The target is a MAE-28990/MAE-18760-like HEPN domain-containing protein from Bacteroidaceae, possibly a single domain of it. Its site is made of helices and adjoining loops, and the binder is a helical miniprotein of 63 residues.

Target sequence: MMIDVKNTFVQRKAEIDEYFYFLNSYQPANANDNLFKILKSNLLIMLYNLIESSISNAIEEIHNNIYSNSISFDSLKREIKSIIISNTKRVNPDKLVLQINDIATDIVKHTFKKDELFSGNVDGKKIREISAKYGFNSDTDYVKTKHGSHLVTIKDKRNDLAHGIFSFTEVGKEYTIQDLEEMKDKTLNYIAEILDNIEYYLLNKEYICVEEHKNIDK

Starting binder: MKEIIKEIAKEVAEDAGKLTEELQEFVDLMLEEFGKTNDDREKRILVLFFLSMFDLLEYARRR

This is the structural model for those sequences.
Amino acid sequence: MMIDVKNTFVQRKAEIDEYFYFLNSYQPANANDNLFKILKSNLLIMLYNLIESSISNAIEEIHNNIYSNSISFDSLKREIKSIIISNTKRVNPDKLVLQINDIATDIVKHTFKKDELFSGNVDGKKIREISAKYGFNSDTDYVKTKHGSHLVTIKDKRNDLAHGIFSFTEVGKEYTIQDLEEMKDKTLNYIAEILDNIEYYLLNKEYICVEEHKNIDK
Amino acid sequence: MKEIIKEIAKEVAEDAGKLTEELQEFVDLMLEEFGKTNDDREKRILVLFFLSMFDLLEYARRR
């Protein structure tokens, strides 16, 4: 349920805000305090984890919502049909036979693939691409979110750390607390608005073609 | 409580690779600075730090 997706986001946001409050109150021993730099770098990792999990959970909820409302394949928007067909082509034939034996609307739920959705790399561009495919609104309040412009930096730094391109202290040295506060606040606001847009999309069943909307409203 | 945090830190540090060696040193530093804390807030920060390190190692291992 979308409420569970939003509640999980709120919990992770609270953890990040608590971590940032600690970081902002931390008194470094000197300008070259390595622990301070490491703590700063870790905030970027926490932000990336929130971004990926929140979007992944919300997209999965689109598939769950279609399934739980017993929406027929024929009534789905063409773009949603294309997603389902594309995901079906990647399924192992033996596994597909088992899934088809649970026929009807169940194929929608079985075709969601978390690992393939992002290739492990989510940023604002990727979210807008997914938004265009699924048909939910990706627009957000620029003042509060910067349209997710910080997400690419957060993704790149998480990858730099994971691949050993830069050390934790090298990444942590790049950012002031003020830089991190900006990145945190704008990113959290951006994800919150994207989740709200997906919630609106689900409430209005915007995955259904226009003709079927006229029938359902009645 | 310190014992549970140390076991989590060991699991993070024992995952293989050169990235793991660097993270192991940082985990040891975190435990030295905060591993003896009785402050609940600091304990939560330590846990959050180790959980994000574990997630990073999982990602790096699967790349």
């Amino acid at each position: 349920m979308m409420i569970d997706v939003k509640n999980t986001f709120v919990q992770r946001k609270a953890e990040i805000d608590e971590y940032f409050y600690f970081l902002n109150s931390y008194q470094p021993a000197n300008a070259n305090d390595n622990l301070f730099k490491i703590l700063k770098s870790n905030l970027l990792i926490m932000l990336y984890n929130l971004i990926e999990s929140s979007i992944s959970n919300a997209i999965e909820e689109i598939h769950n919502n279609i399934y739980s409302n017993s929406i027929s394949f024929d009534s789905l928007k063409r773009e949603i049909k294309s997603i389902i067909i594309s995901n079906t082509k990647r399924v192992n034939p033996d596994k597909l036979v088992l899934q088809i034996n649970d026929i009807a609307t169940d194929i929608v739920k079985h075709t969601f693939k978390k690992d393939e959705l992002f290739s492990g790399n989510v940023d604002g561009k990727k979210i807008r691409e997914i938004s265009a495919k699924y048909g939910f609104n990706s627009d957000t309040d620029y003042v509060k979110t910067k349209h997710g412009s910080h997400l690419v930096t957060i993704k790149d730094k998480r990858n730099d750390l994971a691949h050993g391109i830069f050390s934790f202290t090298e990444v942590g040295k790049e950012y002031t607390i003020q830089d991190l506060e900006e990145m945190k606040d704008k990113t959290l606001n951006y994800i919150a608005e994207i989740l709200d847009n997906i919630e609106y999309y689900l409430l209005n069943k915007e995955y259904i073609c226009v003709e079927e909307h006229k029938n359902i409203d009645k | 409580m310190k014992e549970i945090i140390k076991e989590i830190a060991k699991e993070v540090a024992e995952d293989a690779g050169k990235l793991t060696e660097e993270l192991q040193e940082f985990v040891d530093l975190m435990l030295e600075e905060f591993g003896k804390t009785n402050d609940d807030r600091e304990k939560r920060i330590l846990v959050l730090f180790f959980l994000s390190m574990f997630d990073l190692l999982e990602y790096a291992r699967r790349r």

All structures and binding outcomes here come from computation, and none from experiment. Each variant is built on the best design so far and compared with it.

What does Glu42Gln/Arg44Gln/Met53Ser do to the starting binder? Glu42 grazes the target's Phe22, Arg44 forms a salt bridge with its Glu18, and Met53 lies against its Asn42 and Phe168. Predicted affinity falls sharply, and the binder has no reliable modelled position. Glutamine cannot form the salt bridge and serine is much shorter than methionine, so either may contribute.

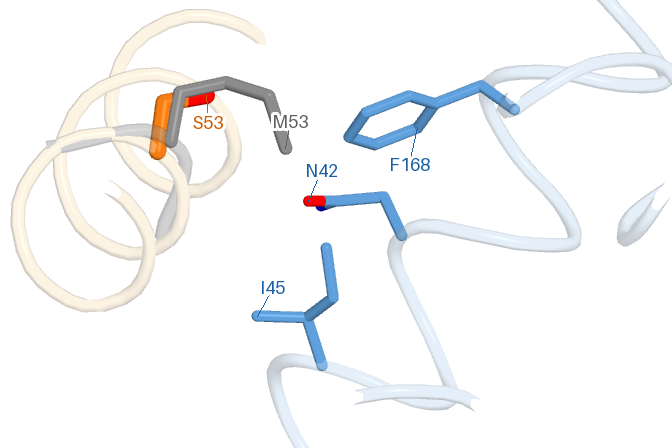
Met53Ser near target Asn42, Ile45 and Phe168, with the old side chain gray, the new one orange and the target's residues blue. Only one of the repeated predictions is pictured each time, with dashes for its possible hydrogen bonds; the text goes by what most predictions agree on, which may be fewer bonds.

How does Leu48Met/Leu56Tyr/Arg63Val fare? Leu48 touches the target's Glu15 and Met46, Arg63 touches its His163, and Leu56 sits among its Ile45, Arg158, Leu161, Ala162 and Phe168. The variant is far inferior by the score, and its placement is uncertain. Tyrosine may be too bulky for so enclosed a position, though the three substitutions cannot be separated.

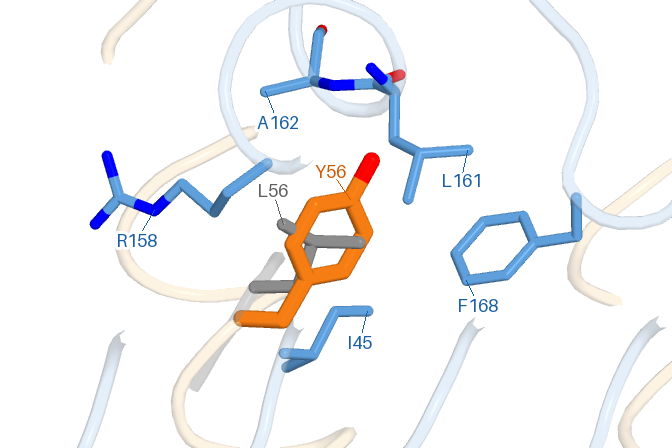
Leu56Tyr among target Ile45, Arg158, Leu161, Ala162 and Phe168.

What about Leu48Phe/Phe49Val/Tyr59Trp? Leu48 meets target Glu15 and Met46, and Phe49 meets target Ile38 and Asn42. Tyr59 rests on target Arg158 and Ala162 and hydrogen-bonds to Arg158 and Asn159. Predicted affinity rises, and all three substitutions are carried forward.

Phe48 keeps only Met46, Val49 touches Tyr19 and Asn42, and Trp59 gives up the hydrogen bonds but covers Gly120, Arg158 and Ala162. Elsewhere, contacts shift: binder Phe26, for example, trades target Phe168 for Leu35. The broader ring at 59 and smaller side chain at 49 may seat the helix better, but no single substitution can take the credit.

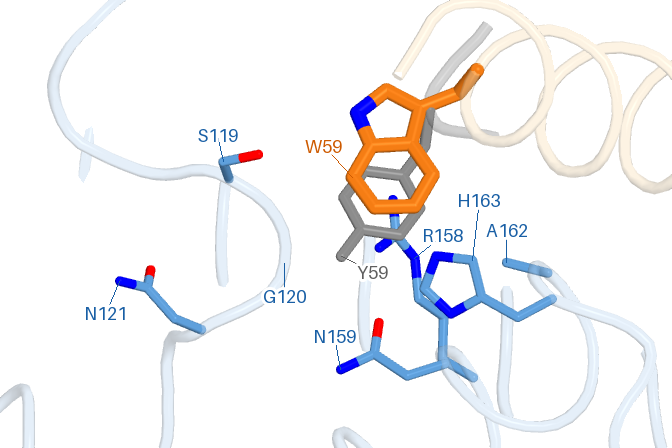
Tyr59Trp beside target Ser119, Gly120, Arg158, Asn159, Ala162 and His163.

Where does Asp28Asn/Leu29Phe/Ser52Gln take this design? Asp28 has no stable partner, Leu29 leans on target Asn34, and Ser52 hydrogen-bonds to target Asn42. The predicted effect is strongly negative, leaving no dependable model of the complex. Glutamine can also form hydrogen bonds, but it may be too long to replace serine here, and phenylalanine may add crowding.

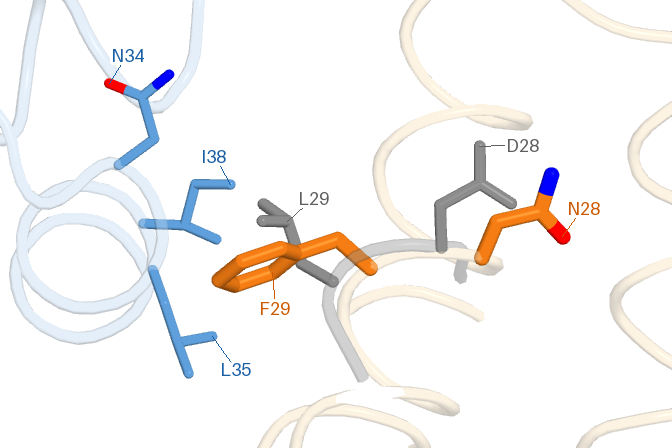
Leu29Phe and Asp28Asn, laid onto the earlier design's pose, near target Asn34, Leu35 and Ile38.

What follows from Val49Gln/Leu57Ala/Arg63His? Val49 contacts target Tyr19 and Asn42, Leu57 now touches target Ala162, and Arg63 hydrogen-bonds to target Ser119. Predicted affinity falls steeply, and the binding geometry is unresolved. Putting a polar amide at 49 while trimming Leu57 plausibly weakens the nonpolar packing of this helix.

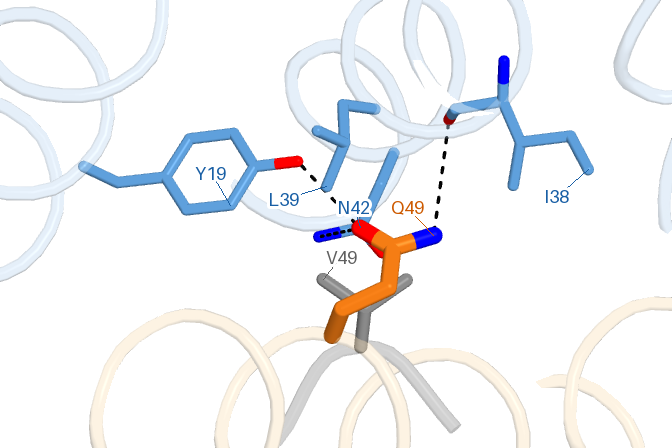
Val49Gln near target Tyr19, Ile38, Leu39 and Asn42.

What would you expect of Glu22Asp/Phe48Arg/Ala60Val? Glu22 lies against target Ser167 and Phe168 and hydrogen-bonds to the latter's backbone. Phe48 touches target Met46, and Ala60 touches target Ala162. This variant is superior by the score and becomes the best design so far.

Asp22 keeps the same contacts, Val60 stays on Ala162, and Arg48 has no lasting partner. Binder Glu25 and Trp59 gain hydrogen bonds to target Asn34 and Ser119 respectively, while Leu56 loses target Ile45. A shorter acid may hold the backbone bond with less flexibility, and valine offers more packing surface than alanine, but their separate effects are unknown.

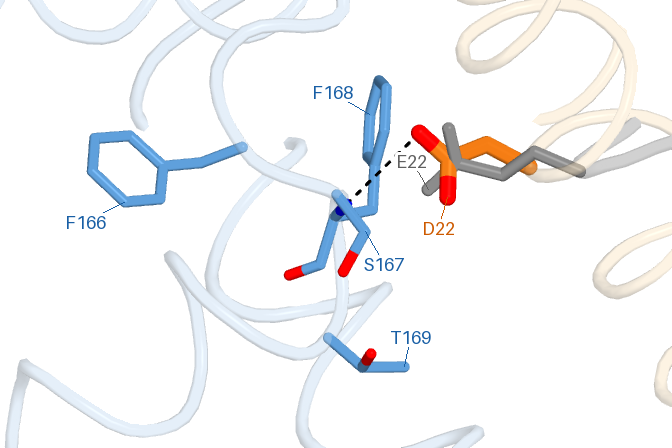
Glu22Asp beside target Phe166, Ser167, Phe168 and Thr169.

How does the design respond to Leu23Thr/Glu33Lys/Arg63Gln? Of the three, only Glu33 now has a steady contact, with target Leu35. Predicted affinity falls a long way, and no trustworthy pose emerges. The contacts do little to explain this, although the charge reversal or threonine's poorer fit in a helix could matter.

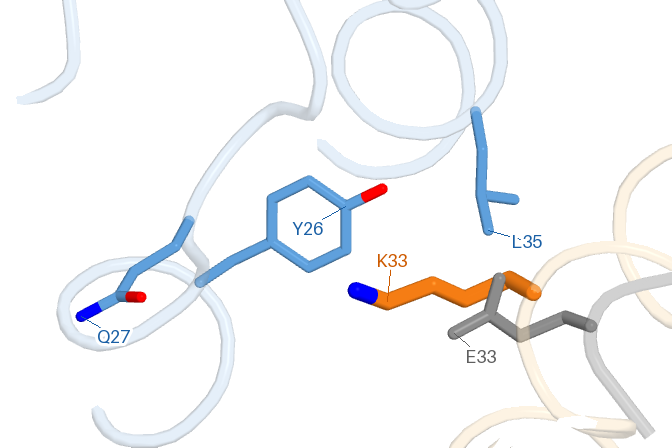
Glu33Lys near target Tyr26, Gln27 and Leu35.

And Leu19Asn/Asp22Thr/Glu33Leu? Leu19 rests on target Ala162 and Phe168, Asp22 bonds to the backbone of that Phe168, and Glu33 touches target Leu35. By the score the variant is greatly inferior, with no credible placement. Asparagine is a poor substitute for leucine's nonpolar surface, and threonine may not reach the backbone as aspartate does.

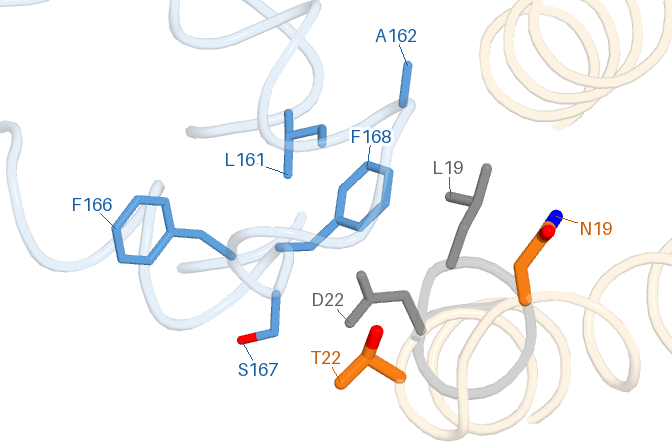
Asp22Thr and Leu19Asn near target Leu161, Ala162, Phe166, Ser167 and Phe168.

What happens with Leu23Thr/Phe34Tyr/Ser52Gln? Leu23 and Phe34 make no consistent target contact, while Ser52 hydrogen-bonds to target Asn42. The predicted effect is large and negative, and the complex cannot be modelled with confidence. Suspicion again falls on a longer side chain at 52, but Leu23Thr has also appeared in an inferior variant and might disturb the binder's own fold.

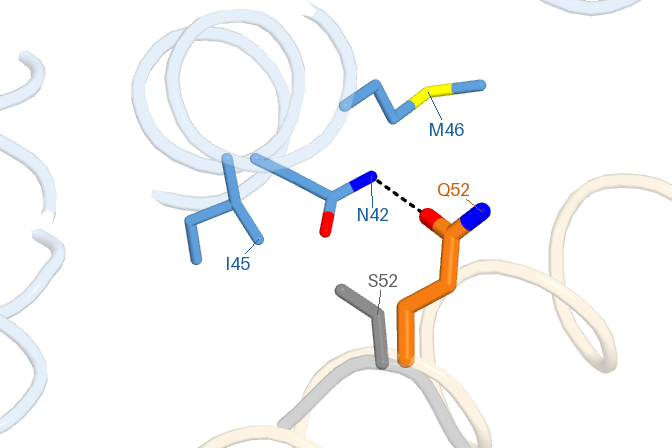
Ser52Gln near target Asn42, Ile45 and Met46.

What comes of Leu19Val/Glu33Gln/Leu56Lys? Leu19 contacts target Ala162 and Phe168, Glu33 contacts target Leu35, and Leu56 nestles against target Arg158, Leu161 and Ala162. Predicted affinity falls heavily, and the binder's position is in doubt. Lysine would bring a positive charge into largely nonpolar surroundings beside an arginine, which is probably costly.

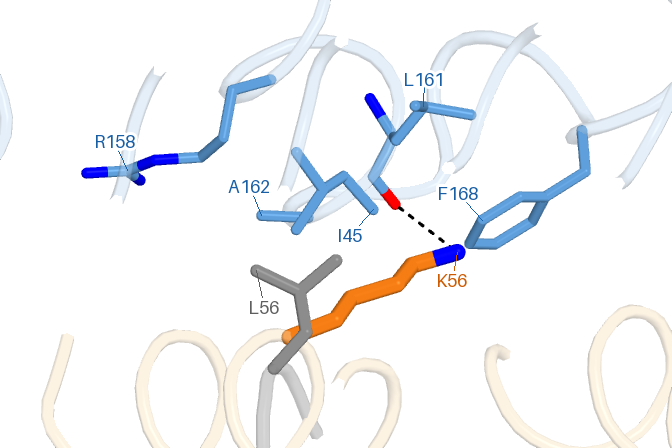
Leu56Lys among target Ile45, Arg158, Leu161, Ala162 and Phe168.

Which way does Asp22Asn/Glu25Asp/Arg41Leu move the prediction? Asp22 holds the target's Phe168 backbone, Glu25 hydrogen-bonds to its Asn34 and touches its Ile38, and Arg41 only brushes its Tyr21 and Phe22. The variant is far inferior by the score.

Here the contacts can be read. Asn22 keeps Ser167 but loses Phe168 and the backbone bond, shorter Asp25 has no steady partner, and binder Trp59 loses its bond to target Ser119. Leu41 settles on target Glu18 and Phe22, and binder Arg44 forms a salt bridge with that Glu18. These gains apparently cannot repay the lost hydrogen bonds, suggesting that charge at 22 and reach at 25 matter.

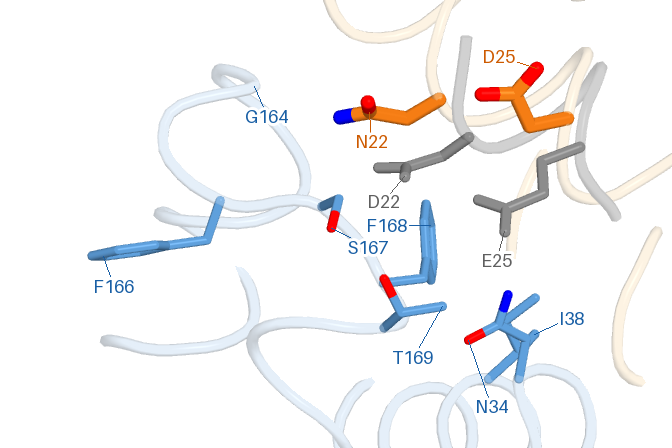
Asp22Asn and Glu25Asp with target Asn34, Ile38, Ser167 and Phe168.

How about Glu33Leu/Leu56Phe/Arg63Tyr? Glu33 touches target Leu35, Leu56 lies against target Arg158, Leu161 and Ala162, and Arg63 has no regular partner. Predicted affinity falls markedly, with no reliable arrangement of the two chains. Phenylalanine keeps position 56 nonpolar, so any trouble there is more likely one of size or shape.

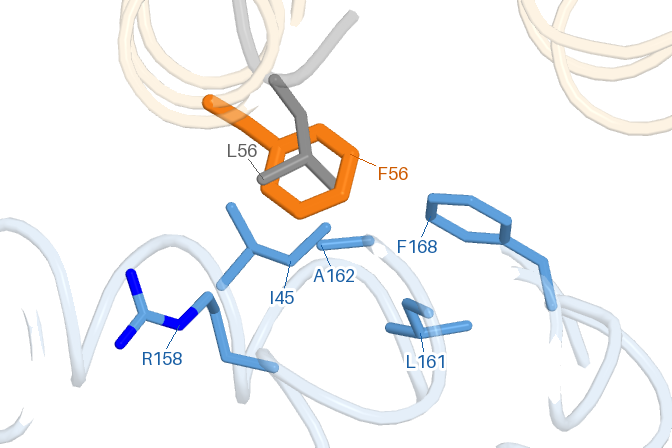
Leu56Phe among target Ile45, Arg158, Leu161, Ala162 and Phe168.

What if the substitutions are Asp22Asn/Glu25Asp/Leu56Phe? Asp22 and Glu25 hydrogen-bond to target Phe168 and Asn34 respectively, and Leu56 packs beside target Leu161. The predicted effect is strongly negative, and the pose is uncertain. The first two substitutions have already accompanied a large drop, so this says little about phenylalanine itself.

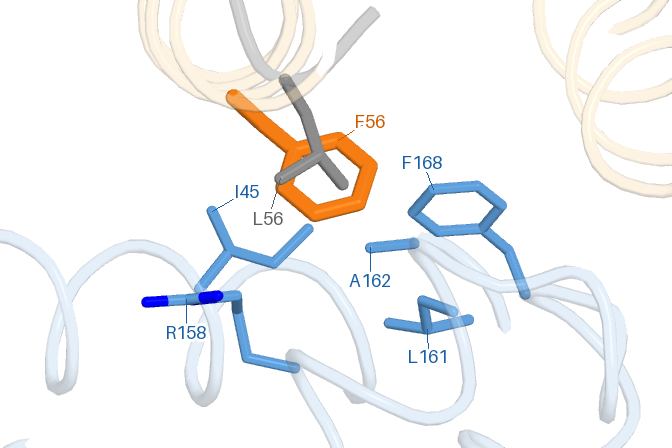
Leu56Phe, from this variant, beside target Ile45, Arg158, Leu161, Ala162 and Phe168.

What does Glu25Ile/Leu56Val/Val60Arg bring? Glu25 bonds to target Asn34, while Leu56 and Val60 both touch target Ala162. The result is much inferior by the score and has no convincing pose. Isoleucine cannot make the side-chain hydrogen bond, valine may underfill position 56, and arginine may be too large to sit against Ala162.

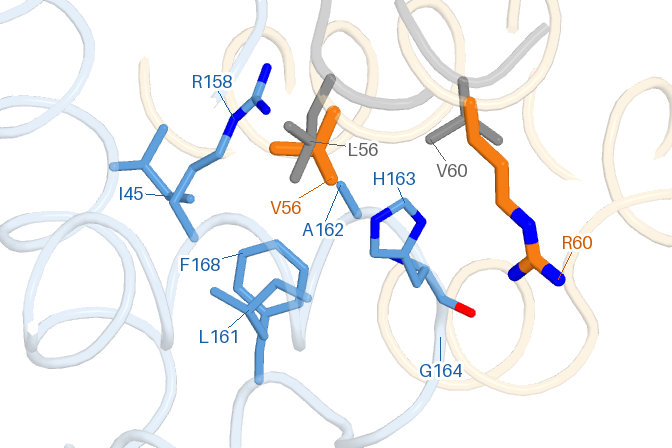
Leu56Val and Val60Arg near target Arg158, Leu161, Ala162, His163 and Phe168.

Where does Glu25Met/Leu29His/Val49Met land? Glu25 contacts target Asn34 and Ile38, Leu29 contacts target Asn34 and Leu35, and Val49 contacts target Tyr19 and Asn42. Predicted affinity falls substantially, and the model cannot place the binder securely. Likely costs include losing the carboxylate at 25, making 29 more polar and lengthening 49.

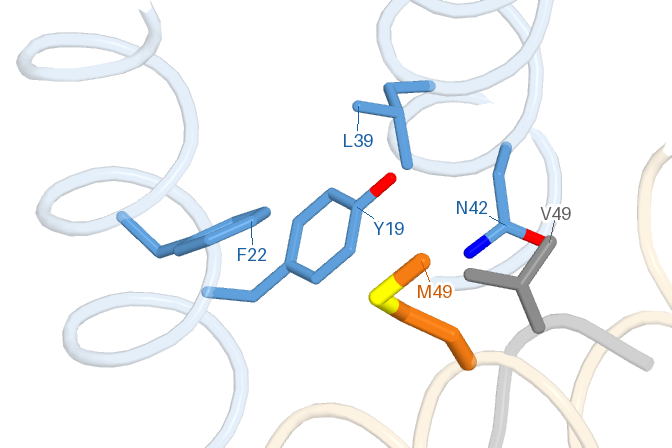
Val49Met near target Tyr19, Phe22, Leu39 and Asn42.

What is the effect of Glu25Pro/Glu42Lys/Leu56Phe? Glu25 bonds to target Asn34, Glu42 rests on target Phe22, and Leu56 meets target Arg158, Leu161 and Ala162. The predicted effect is severely negative, with the binding mode left undefined. Proline lacks the backbone NH that a helix needs, so it may distort the binder whatever the other two substitutions do.

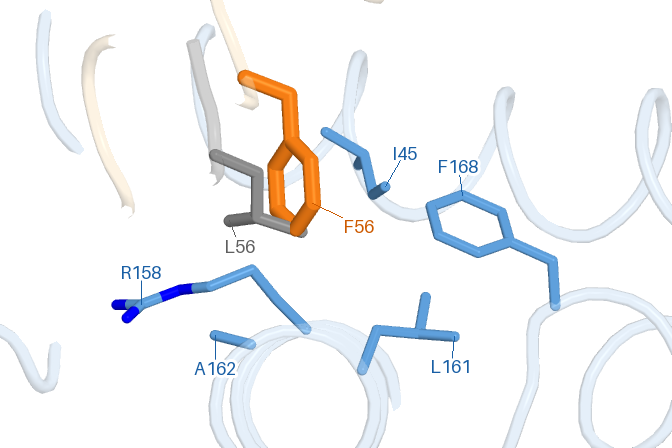
Leu56Phe with target Ile45, Arg158, Leu161, Ala162 and Phe168 around it.

How do Asp22Trp/Phe26Ser/Val49Gly act together? Asp22 bonds to the target's Phe168 backbone, Phe26 covers its Leu35 and Ile38, and Val49 touches its Tyr19 and Asn42. Predicted affinity falls sharply.

Trp22 spreads over target Gly164, Phe166, Ser167 and Phe168 but makes no backbone bond. Ser26 retains only Ile38, Gly49 hardly reaches its partners, and binder Glu25 loses its bond to target Asn34. The wider contact at 22 seems unable to make up for lost hydrogen bonds and thinner packing.

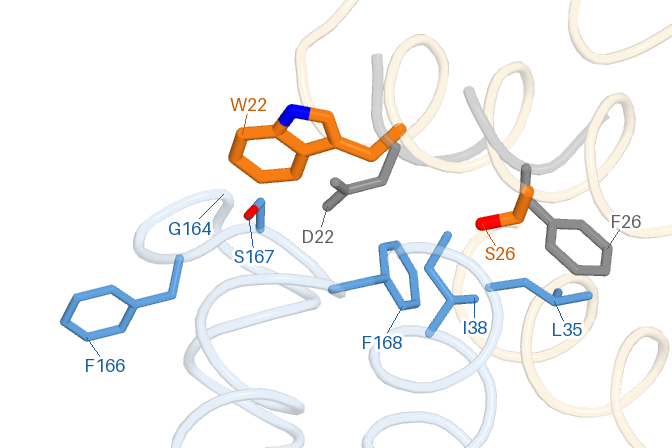
Asp22Trp and Phe26Ser near target Leu35, Ile38, Gly164, Phe166, Ser167 and Phe168.

The best design overall differs from the start by Glu22Asp/Leu48Arg/Phe49Val/Tyr59Trp/Ala60Val. It is far superior to the start by the score, and its interface is predicted with confidence.

Final binder: MKEIIKEIAKEVAEDAGKLTEDLQEFVDLMLEEFGKTNDDREKRILVRVFLSMFDLLEWVRRR

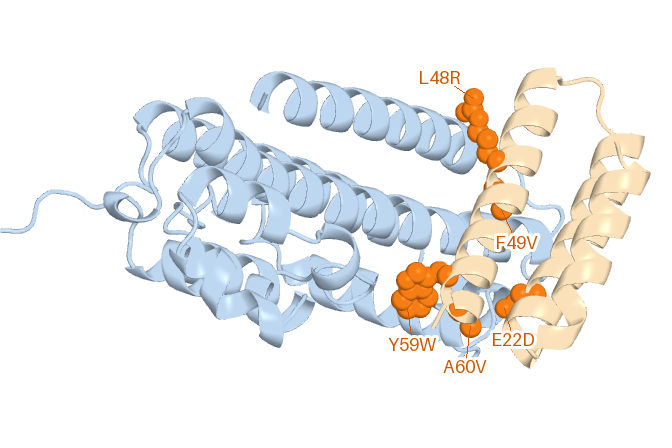
The whole final complex, with the target pale blue, the binder pale orange and side chains that differ from the start as orange spheres.

So what does this target want? Every variant changes three residues, so preferences at single positions remain inferences. On the binder's second helix, the predictions favor nonpolar Leu19 against target Ala162 and Phe168, with Phe26 and Leu29 over the patch around target Leu35. They also favor an acid at 22 to bond with the target's Phe168 backbone, and a glutamate at 25 long enough to reach its Asn34.

On the third helix, they favor compact Val49 by target Tyr19, small polar Ser52 for target Asn42, and Met53 against target Phe168. Leucine at 56, tryptophan at 59 and valine at 60 surround target Ala162, with the tryptophan also bonding to target Ser119. Position 48 appears to need no direct contact.

The predictions argue against aromatic, charged or smaller replacements for Leu56, glutamine at 52, polar residues at 19, glycine at 49 and proline within the helix. They also discourage trading the hydrogen bonds at 22 and 25 for extra nonpolar surface.